Nanobody variants against a TatD family hydrolase

The target is a TatD family hydrolase from Bacteroidia.

Target sequence: MKIIDTHSHIYSEEFDNDIEEVILRAKQAGVETILLPNIDVDSIGRLHNIAGKYTDYCIPMMGLHPTSVGEDWLSQLEIIKQQFSKRSYIAIGEIGLDLYWDKTYEKEQRQVFEEQLRWSIAYDLPVAIHSRDAILECVECIKNVGPEKLRGVFHSFGGSENELAEILGLENFLLGINGVVTFKNSTLSTVLKQVDLSKIIIETDSPYLAPVPYRGKRNESSYTIKVVEKLAEIFGLSLNEVGEITTENAIKLFGLKK

Starting nanobody, numbered sequentially along the chain: QLQLVESGGGLVQPGGSLRLSCEASGFTLSLLYNYWYRQAPGKQRELVAFINVFGRTKYADSVKGRFTISRDNAKNTVYLQMNSLRPEDTAIYYCVTVERHIYIDDAYWGKGTPVTVSS

In silico complex, binder last:
């Protein structure tokens, strides 16, 4: 069974002591590729270091995360844009909106998000979208830029049926599903029954969101099997069928070879 | 197995200070969103302070400038430094933690530590 972890931050400090063992476990579990979204200017160095160490296995995205949009957002956005002239990236990410509890920079987040959506069009790259308490607002921004010109994924999807319908109405967007689908109190399994598996890609969001039975501990890409198992249950499919379909979805979206 | 234990509460005079601690076992606090909530007698629980997985902090307006949330990753502990305490700060203080992208209704809660501010 071949799996792609489409959203991971394994360049973070939580992995400084055992990154090689983490990568080995991921390969042994059948994870063939790990995609690495950037956070902000401060994370670029760590991102490039891991991508360079594990060439063609850990593949970077470039973008400015909405929670890093603060007083220096304009200078950060300029530095991040310059990265695209220095090397290639598989996607524009992690971008989007985070309106959970803190709306101080909502206007600036929308401006930054729509600018990075325009980079997707200009560079012909998909987007990896962070949305927290902001799915409908992200859909609005996508519509402002031109949804027919864009493609991407709503990373860590956990929205309602209505929010799902709004995403699917954009047509070129997939759902990123991580360990949240295994959580006891999650309604995500009910919502996902309304979705064809052709719209789903698998991720971890490592080091965060470890699936059952690892909740509260550091997540890693080798735990994707728990997400596959839950999706197989929801859709009434074999593990191999889920792995193959979601991997093909990721290859198509991100333009990966295989 | 997953446990949050608050400590450091007690009786203090107005204008005084307390430092609350929340020690976690069975999970790693630096990977989670960490909150302090409080509940005064006869009132609903209210958010006091928040620190996210990136270290970004937020505070309720009623405590801004007086309270500071912090995290010591080596000790797997979250703190609430409470300065310039007022009688209206009297409450049971709860340590609360939740994975990112998950909401407070599905959070892990400590048992609470009482704080009383009176002259």
């Amino acid at each position: 069974m071949k799996i792609i972890d489409t959203h991971s931050h394994i360049y973070s400090e939580e992995f400084d002591n055992d990154i090689e063992e983490v990568i080995l476990r991921a390969k042994q579990a059948g994870v063939e590729t790990i995609l690495l979204p950037n956070i902000d200017v401060d994370s670029i160095g760590r991102l490039h270091n891991i991508a360079g160490k594990y060439t063609d296995y850990c593949i970077p995205m470039m973008g400015l995360h909405p929670t890093s949009v603060g007083e220096d957002w304009l200078s950060q956005l300029e530095i991040i844009k310059q990265q695209f002239s220095k090397r290639s990236y598989i996607a524009i990410g992690e971008i989007g909106l985070d309106l959970y509890w803190d709306k101080t920079y909502e206007k600036e987040q929308r401006q930054v998000f729509e600018e990075q959506l325009r980079w997707s069009i200009a560079y012909d790259l998909p987007v990896a979208i962070h949305s927290r308490d902001a799915i409908l607002e992200c859909v609005e921004c996508i519509k402002n830029v031109g949804p027919e010109k864009l493609r991407g994924v709503f990373h860590s999807f956990g929205g309602s049926e209505n929010e799902l319908a709004e995403i699917l109405g954009l047509e070129n967007f997939l759902l990123g599903i991580n360990g949240v689908v295994t959580f006891k109190n999650s309604t995500l399994s009910t919502v996902l029954k309304q979705v064809d598996l052709s719209k789903i890609i698998i991720e971890t969001d490592s080091p965060y969101l470890a699936p059952v039975p690892y909740r509260g501990k550091r997540n890693e890409s080798s735990y994707t099997i728990k997400v596959v198992e839950k999706l197989a249950e929801i859709f009434g499919l074999s593990l191999n069928e889920v792995g193959e379909i979601t991997t093909e979805n990721a290859i198509k979206l991100f333009g990966l070879k295989k | 197995q997953l446990q949050l234990v608050e400590s450091g509460g007690g009786l203090v005079q107005p204008g005084g200070s307390l430092r609350l601690s929340c020690e976690a076992s069975g999970f790693t606090l630096s990977l989670l969103y960490n909150y302090w909530y409080r509940q005064a007698p006869g009132k609903q629980r209210e958010l006091v302070a928040f620190i996210n997985v990136f270290g970004r902090t937020k505070y309720a307006d009623s405590v801004k400038g007086r309270f500071t949330i912090s995290r010591d990753n080596a000790k797997n502990t979250v703190y609430l430094q409470m300065n310039s305490l007022r009688p209206e700060d009297t409450a049971i203080y709860y340590c609360v933690t939740v994975e990112r992208h998950i909401y407070i209704d599905d959070a892990y809660w400590g048992k609470g530590t009482p704080v009383t501010v009176s002259s």

However plausible they look, the structures and binding effects described here are computed predictions, not measurements.

Binder Gly26, in CDR1, only grazes target Lys217. Does p.Gly26Asp bind better or worse than the starting design? Neither: predicted binding is about the same. The aspartate merely skirts target Gly216 and Lys217, probably too peripheral to matter. The starting design remains the current lead.

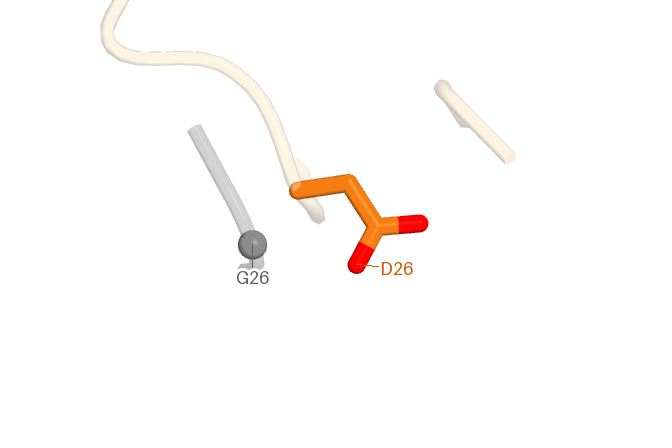
Close-up of p.Gly26Asp with the old side chain gray and the new one orange; target residues, blue in other close-ups, are too distant to be drawn. These views use one predicted model apiece and draw its polar contacts as dashes; some don't hold up in repeat predictions, and the text doesn't count them.

Binder Arg100, in CDR3, forms salt bridges with target Glu94 and Asp205 and rests against Tyr208 and Leu209. Does p.Arg100His make the association less stable? No, the modelled association becomes more stable, and this mutant becomes the current lead. Of those contacts, histidine keeps only Tyr208, while binder Ile104 gains a backbone hydrogen bond to target Tyr100. Accommodating a long, charged arginine here may cost more than its salt bridges repay.

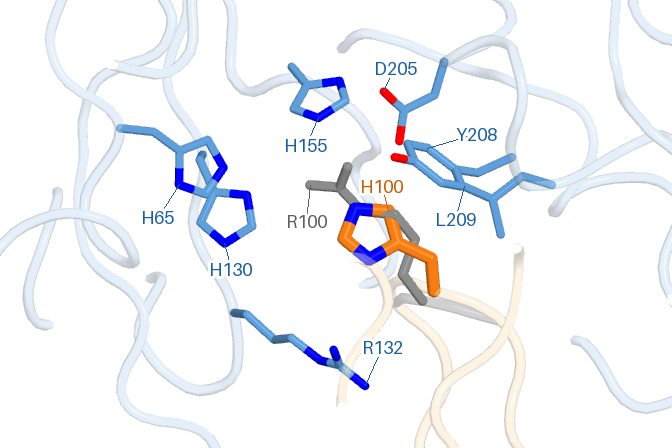
The p.Arg100His change among target His130, Arg132, Asp205, Tyr208 and Leu209.

Binder Leu31, in CDR1, contacts target Glu14, Pro207, Tyr208 and Arg218. Binder His101, in CDR3, touches target His130, Ser156 and Leu209 and hydrogen-bonds to His155 and Asp205. Do p.Leu31Val and p.His101Phe make a better binder? Yes, a far better one by prediction, and both are carried forward. Valine keeps all but the Arg218 contact. Phenylalanine gives up the hydrogen bonds, retains the other neighbours and adds target Arg132. A compact residue at 31 and a nonpolar ring at 101 may both fit better, but their effects cannot be separated.

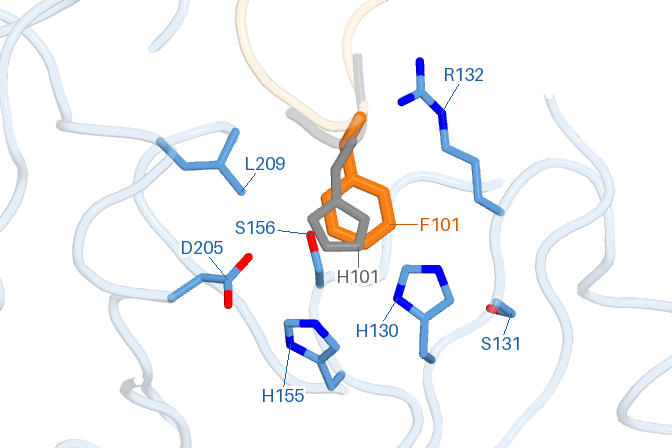
The p.His101Phe change with target His130, Arg132, Ser156 and Leu209.

Binder Lys58, in CDR2, lies against target Trp101, and binder His100 against target Tyr208. How do p.Lys58Tyr and p.His100Glu change affinity? They are predicted to raise it, and both join the current lead. Tyrosine contacts target Trp101 and Asp102, while glutamate meets target Arg132 but sits near the like charges of Asp98 and Asp205. Binder Leu47 and Phe50 also gain contacts with target Trp101 and Tyr100, respectively. Better packing along this loop may outweigh any repulsion, though neither change is tested alone.

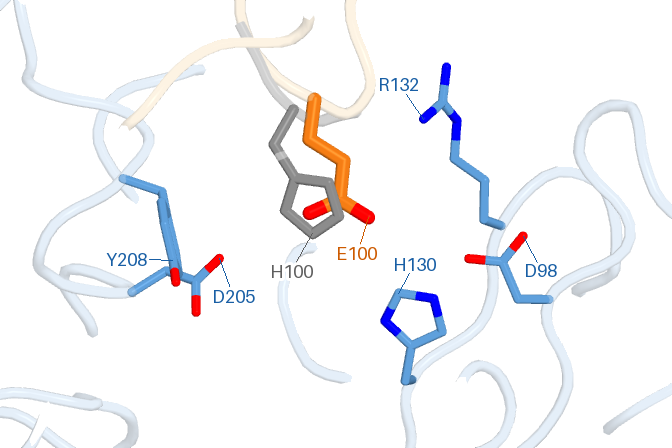
The p.His100Glu change with target Asp98, Arg132, Asp205 and Tyr208.

In CDR3, binder Glu99 forms a salt bridge with target Arg215 and touches Phe183 and Leu209, while binder Ile102 meets target Val180 and Phe183. Does a mutant with p.Glu99Asp and p.Ile102Val bind better or worse? Neither, by prediction, so the current lead stays. The shorter side chains lose Leu209 and Val180, but the salt bridge and both Phe183 contacts survive, which may be enough.

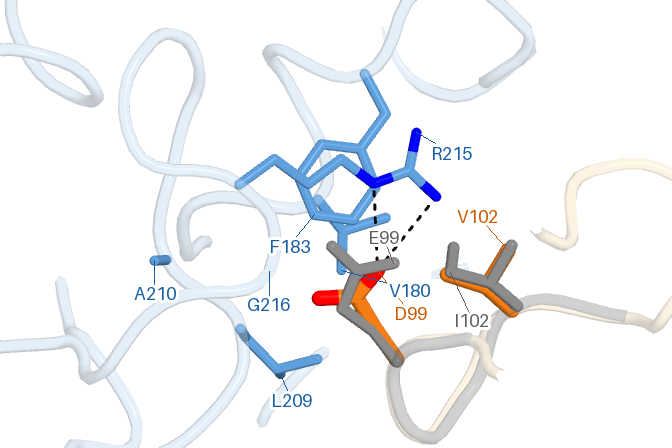
The p.Glu99Asp and p.Ile102Val changes with target Val180, Phe183, Leu209 and Arg215.

Binder Tyr108, in CDR3, makes no lasting contact with the target. Does p.Tyr108Phe destabilize the association? No, computed stability is about the same, and the change is not kept. Phenylalanine is equally uninvolved, so the hydroxyl appears dispensable.

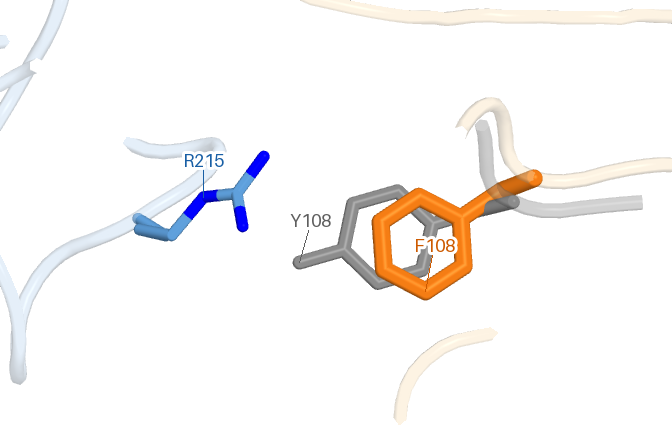
The p.Tyr108Phe change with target Arg215.

Binder Val31 now contacts target Glu14, Pro207, Tyr208 and Arg218. Binder Arg56, in CDR2, forms a salt bridge with target Asp40, leans on Thr67, and hydrogen-bonds to Ser68 and the Thr67 backbone. Do p.Val31Leu and p.Arg56Lys improve the binder? No, it is predicted to be worse, and both are dropped. Leucine keeps valine's neighbours, but lysine trades arginine's whole network for a salt bridge with target Asp102. Its single amino group probably cannot replace arginine's branched array of hydrogen-bond donors, although leucine's bulk may also contribute.

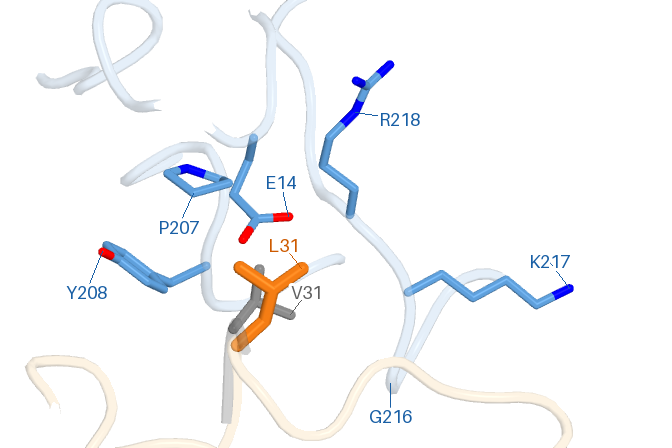
The p.Val31Leu change with target Glu14, Pro207, Tyr208 and Arg218.

Binder Phe54, in CDR2, nestles against target Ile39, His65 and Tyr208, and binder Ile102 against target Val180 and Phe183. What do p.Phe54Tyr and p.Ile102Arg do to affinity? They are expected to lower it, so the current lead stands. The binder shifts on the target, tyrosine only brushes His65 and Tyr208, and the new arginine lies near the positive charge of target Arg132. Added polarity at either nonpolar contact could explain the loss.

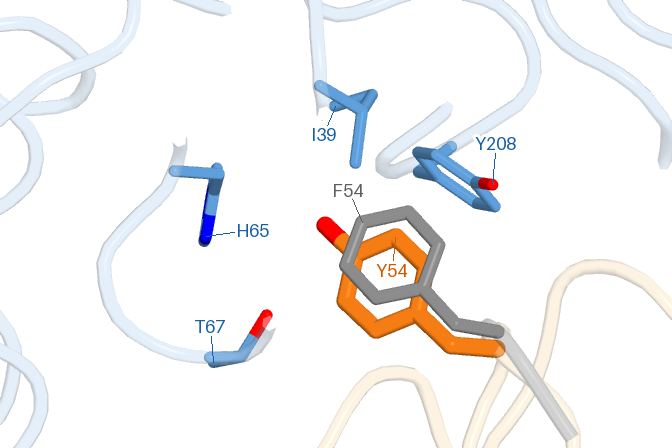
The p.Phe54Tyr change with target Ile39, His65, Thr67 and Tyr208.

Binder Thr28, in CDR1, shares a backbone hydrogen bond with target Gly216, and binder Tyr58 contacts target Trp101 and Asp102. Is binding better or worse with p.Thr28Phe and p.Tyr58Asn? Worse: predicted binding drops, and neither is kept. Phenylalanine preserves the backbone bond and adds target Glu14, Lys217 and Arg218, but binder Val31 loses its Arg218 contact. Asparagine reaches only Trp101. Crowding near Val31, losing the ring at 58, or both may be responsible.

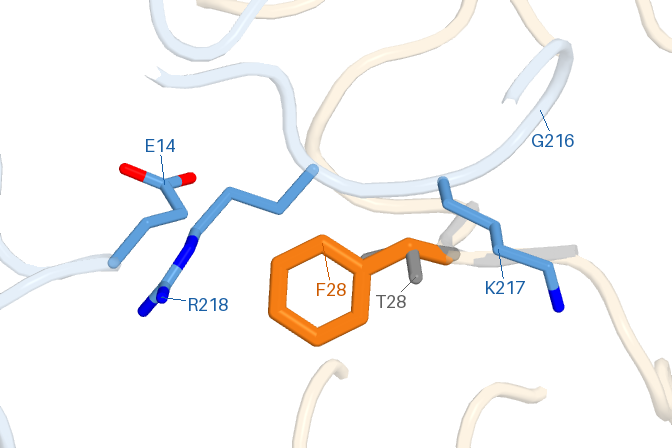
The p.Thr28Phe change with target Glu14, Gly216, Lys217 and Arg218.

Binder Tyr33, in CDR1, rests on target Tyr100. Does p.Tyr33Trp make the complex less stable? No, modelled stability is about the same, leaving the current lead in place. Tryptophan also rests on Tyr100, though binder Phe50 loses touch with it. Either aromatic side chain seems to serve.

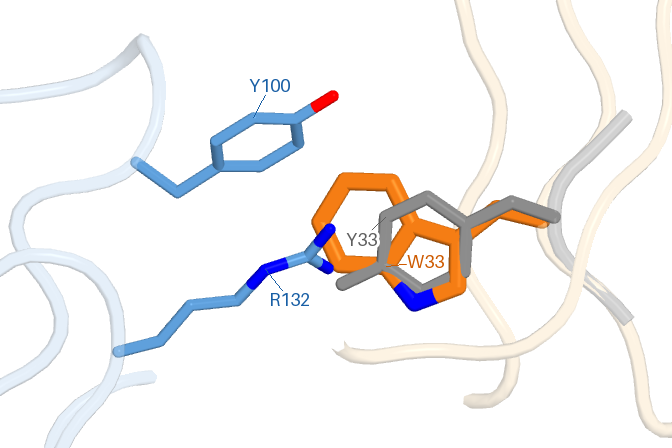
The p.Tyr33Trp change with target Tyr100 and Arg132.

Binder Tyr59, in CDR2, just skims target Trp101, while binder Ile102 contacts target Val180 and Phe183. Do p.Tyr59Phe and p.Ile102Met make a better binder? No, the prediction is much the same, and neither is carried forward. Phenylalanine remains marginal. Methionine keeps both contacts and adds a backbone hydrogen bond to target Arg132, suggesting that this position accepts several nonpolar shapes.

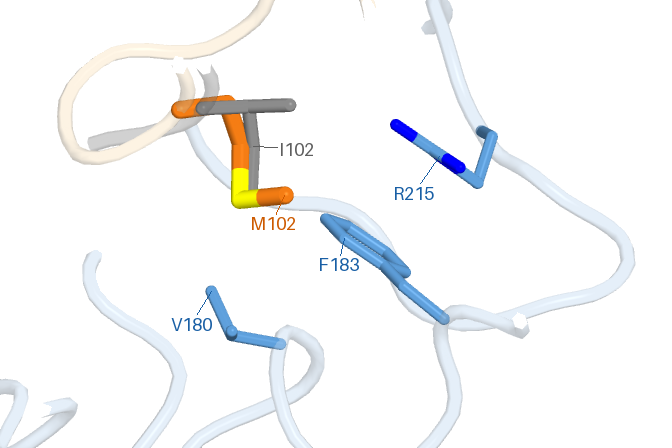
The p.Ile102Met change with target Val180, Phe183 and Arg215.

Binder Val31 sits among target Glu14, Pro207, Tyr208 and Arg218. How does p.Val31Tyr affect affinity? Predicted affinity falls sharply, so valine stays. Tyrosine gains target Lys217 but loses Tyr208, and binder Ser30 loses its hydrogen bond to target Glu14. The ring is probably too large to settle here without disturbing its neighbours.

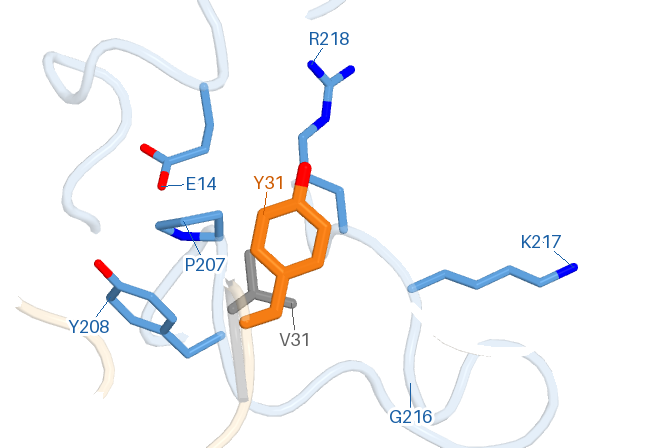
The p.Val31Tyr change with target Glu14, Pro207, Tyr208, Lys217 and Arg218.

Binder Arg56 engages target Asp40, Thr67 and Ser68, while binder Tyr58 covers target Trp101 and Asp102. Do p.Arg56Leu and p.Tyr58His strengthen or weaken binding? They weaken it in the prediction, and both are set aside. Leucine makes only glancing contact with Thr67, and histidine keeps Trp101 alone. Losing arginine's polar network is a likely cause, though the smaller ring at 58 may share the blame.

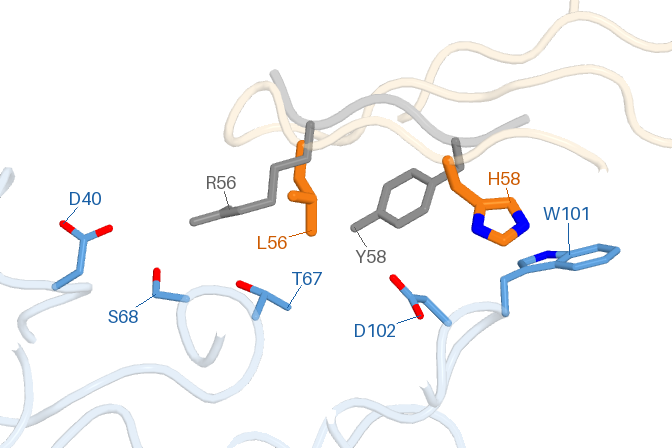
The p.Arg56Leu and p.Tyr58His changes with target Asp40, Thr67, Ser68, Trp101 and Asp102.

Binder Val53, in CDR2, touches target Tyr208, and binder Glu100 lies against target Arg132, near Asp98 and Asp205. Do p.Val53Ile and p.Glu100Arg make the association less stable? Yes, computed stability falls, and the current lead holds. Isoleucine keeps Tyr208, while arginine regains the Asp205 salt bridge and contacts with Tyr208 and Leu209. The contacts alone do not explain the loss. It agrees with the earlier gain on replacing Arg100, although isoleucine may contribute.

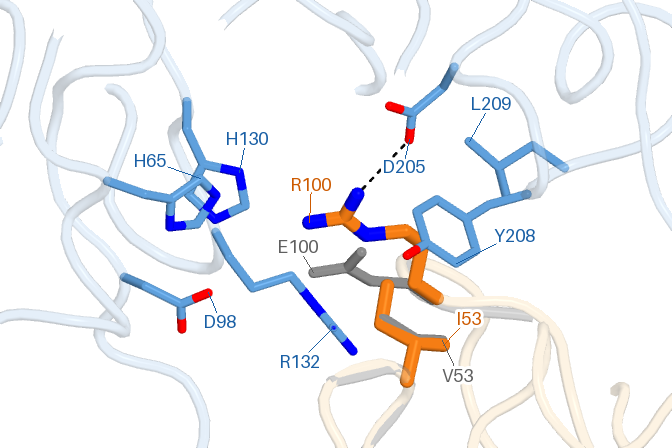
The p.Glu100Arg and p.Val53Ile changes with target Arg132, Asp205, Tyr208 and Leu209.

Binder Glu100 touches target Arg132 while carrying a negative charge close to Asp98 and Asp205. Does the neutral replacement p.Glu100Gln make a better binder? No, it is predicted to be about equal, and glutamate stays. Glutamine only lightly meets target His130, Arg132, Asp205 and Leu209. Relief of repulsion may offset the looser Arg132 contact, and a negative charge appears unnecessary.

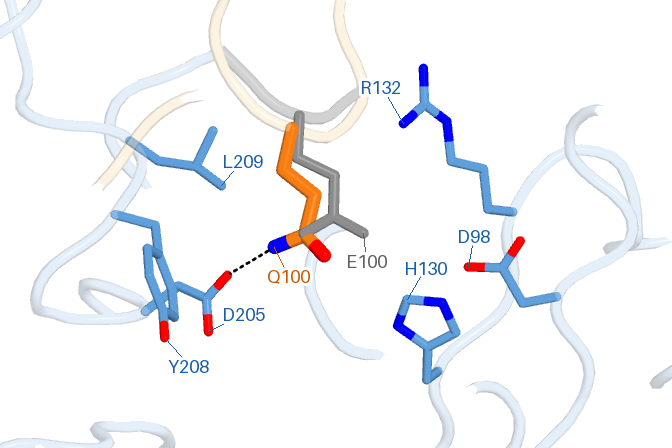
The p.Glu100Gln change with target Asp98, His130, Arg132 and Asp205.

Binder Leu32, in CDR1, contacts target Gly216, and binder Phe50, in CDR2, spans target Tyr100 and Trp101. How do p.Leu32His and p.Phe50Ile change affinity? They are predicted to lower it, and neither is kept. Histidine retains Gly216, but isoleucine loses Tyr100, and binder Val31 loses target Arg218. A ring at 50 may bridge the target's aromatic pair better, though the change at 32 could also matter.

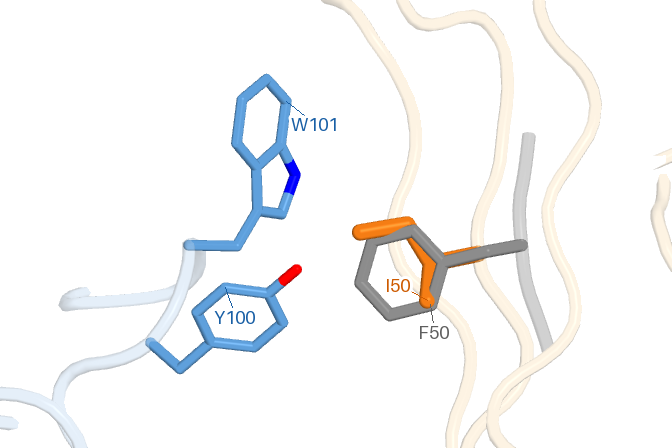
The p.Phe50Ile change with target Tyr100 and Trp101.

The best design overall is the fourth mutant, which differs from the start by p.Leu31Val, p.Lys58Tyr, p.Arg100Glu and p.His101Phe and is predicted to bind far better.

Its sequence: QLQLVESGGGLVQPGGSLRLSCEASGFTLSVLYNYWYRQAPGKQRELVAFINVFGRTYYADSVKGRFTISRDNAKNTVYLQMNSLRPEDTAIYYCVTVEEFIYIDDAYWGKGTPVTVSS

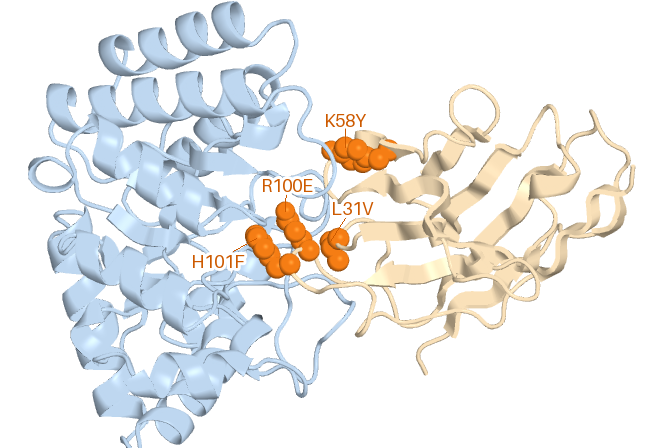
The whole final complex, with the target pale blue, the binder pale orange and side chains that differ from the start as orange spheres.

Against this target, the predictions favor a compact nonpolar residue at binder position 31, beside target Pro207 and Tyr208. They favor designs with binder Phe50 and Tyr58 along the target's Tyr100–Asp102 loop, binder Phe54 against target Ile39 and His65, and binder Phe101 against target His130 and Leu209. Binder Arg56 supplies a polar network with target Asp40, Thr67 and Ser68. An acidic residue at binder 99 pairs with target Arg215, and isoleucine, valine or methionine at binder 102 covers target Phe183. Most of these preferences rest on paired changes, so each is tentative.

The predictions most directly disfavor a bulky tyrosine at binder 31 and arginine at binder 100, where glutamate and glutamine serve about equally. With less certainty, they also argue against replacing Arg56, shrinking the side chains at 50 and 58, or adding polarity at 54 and 102.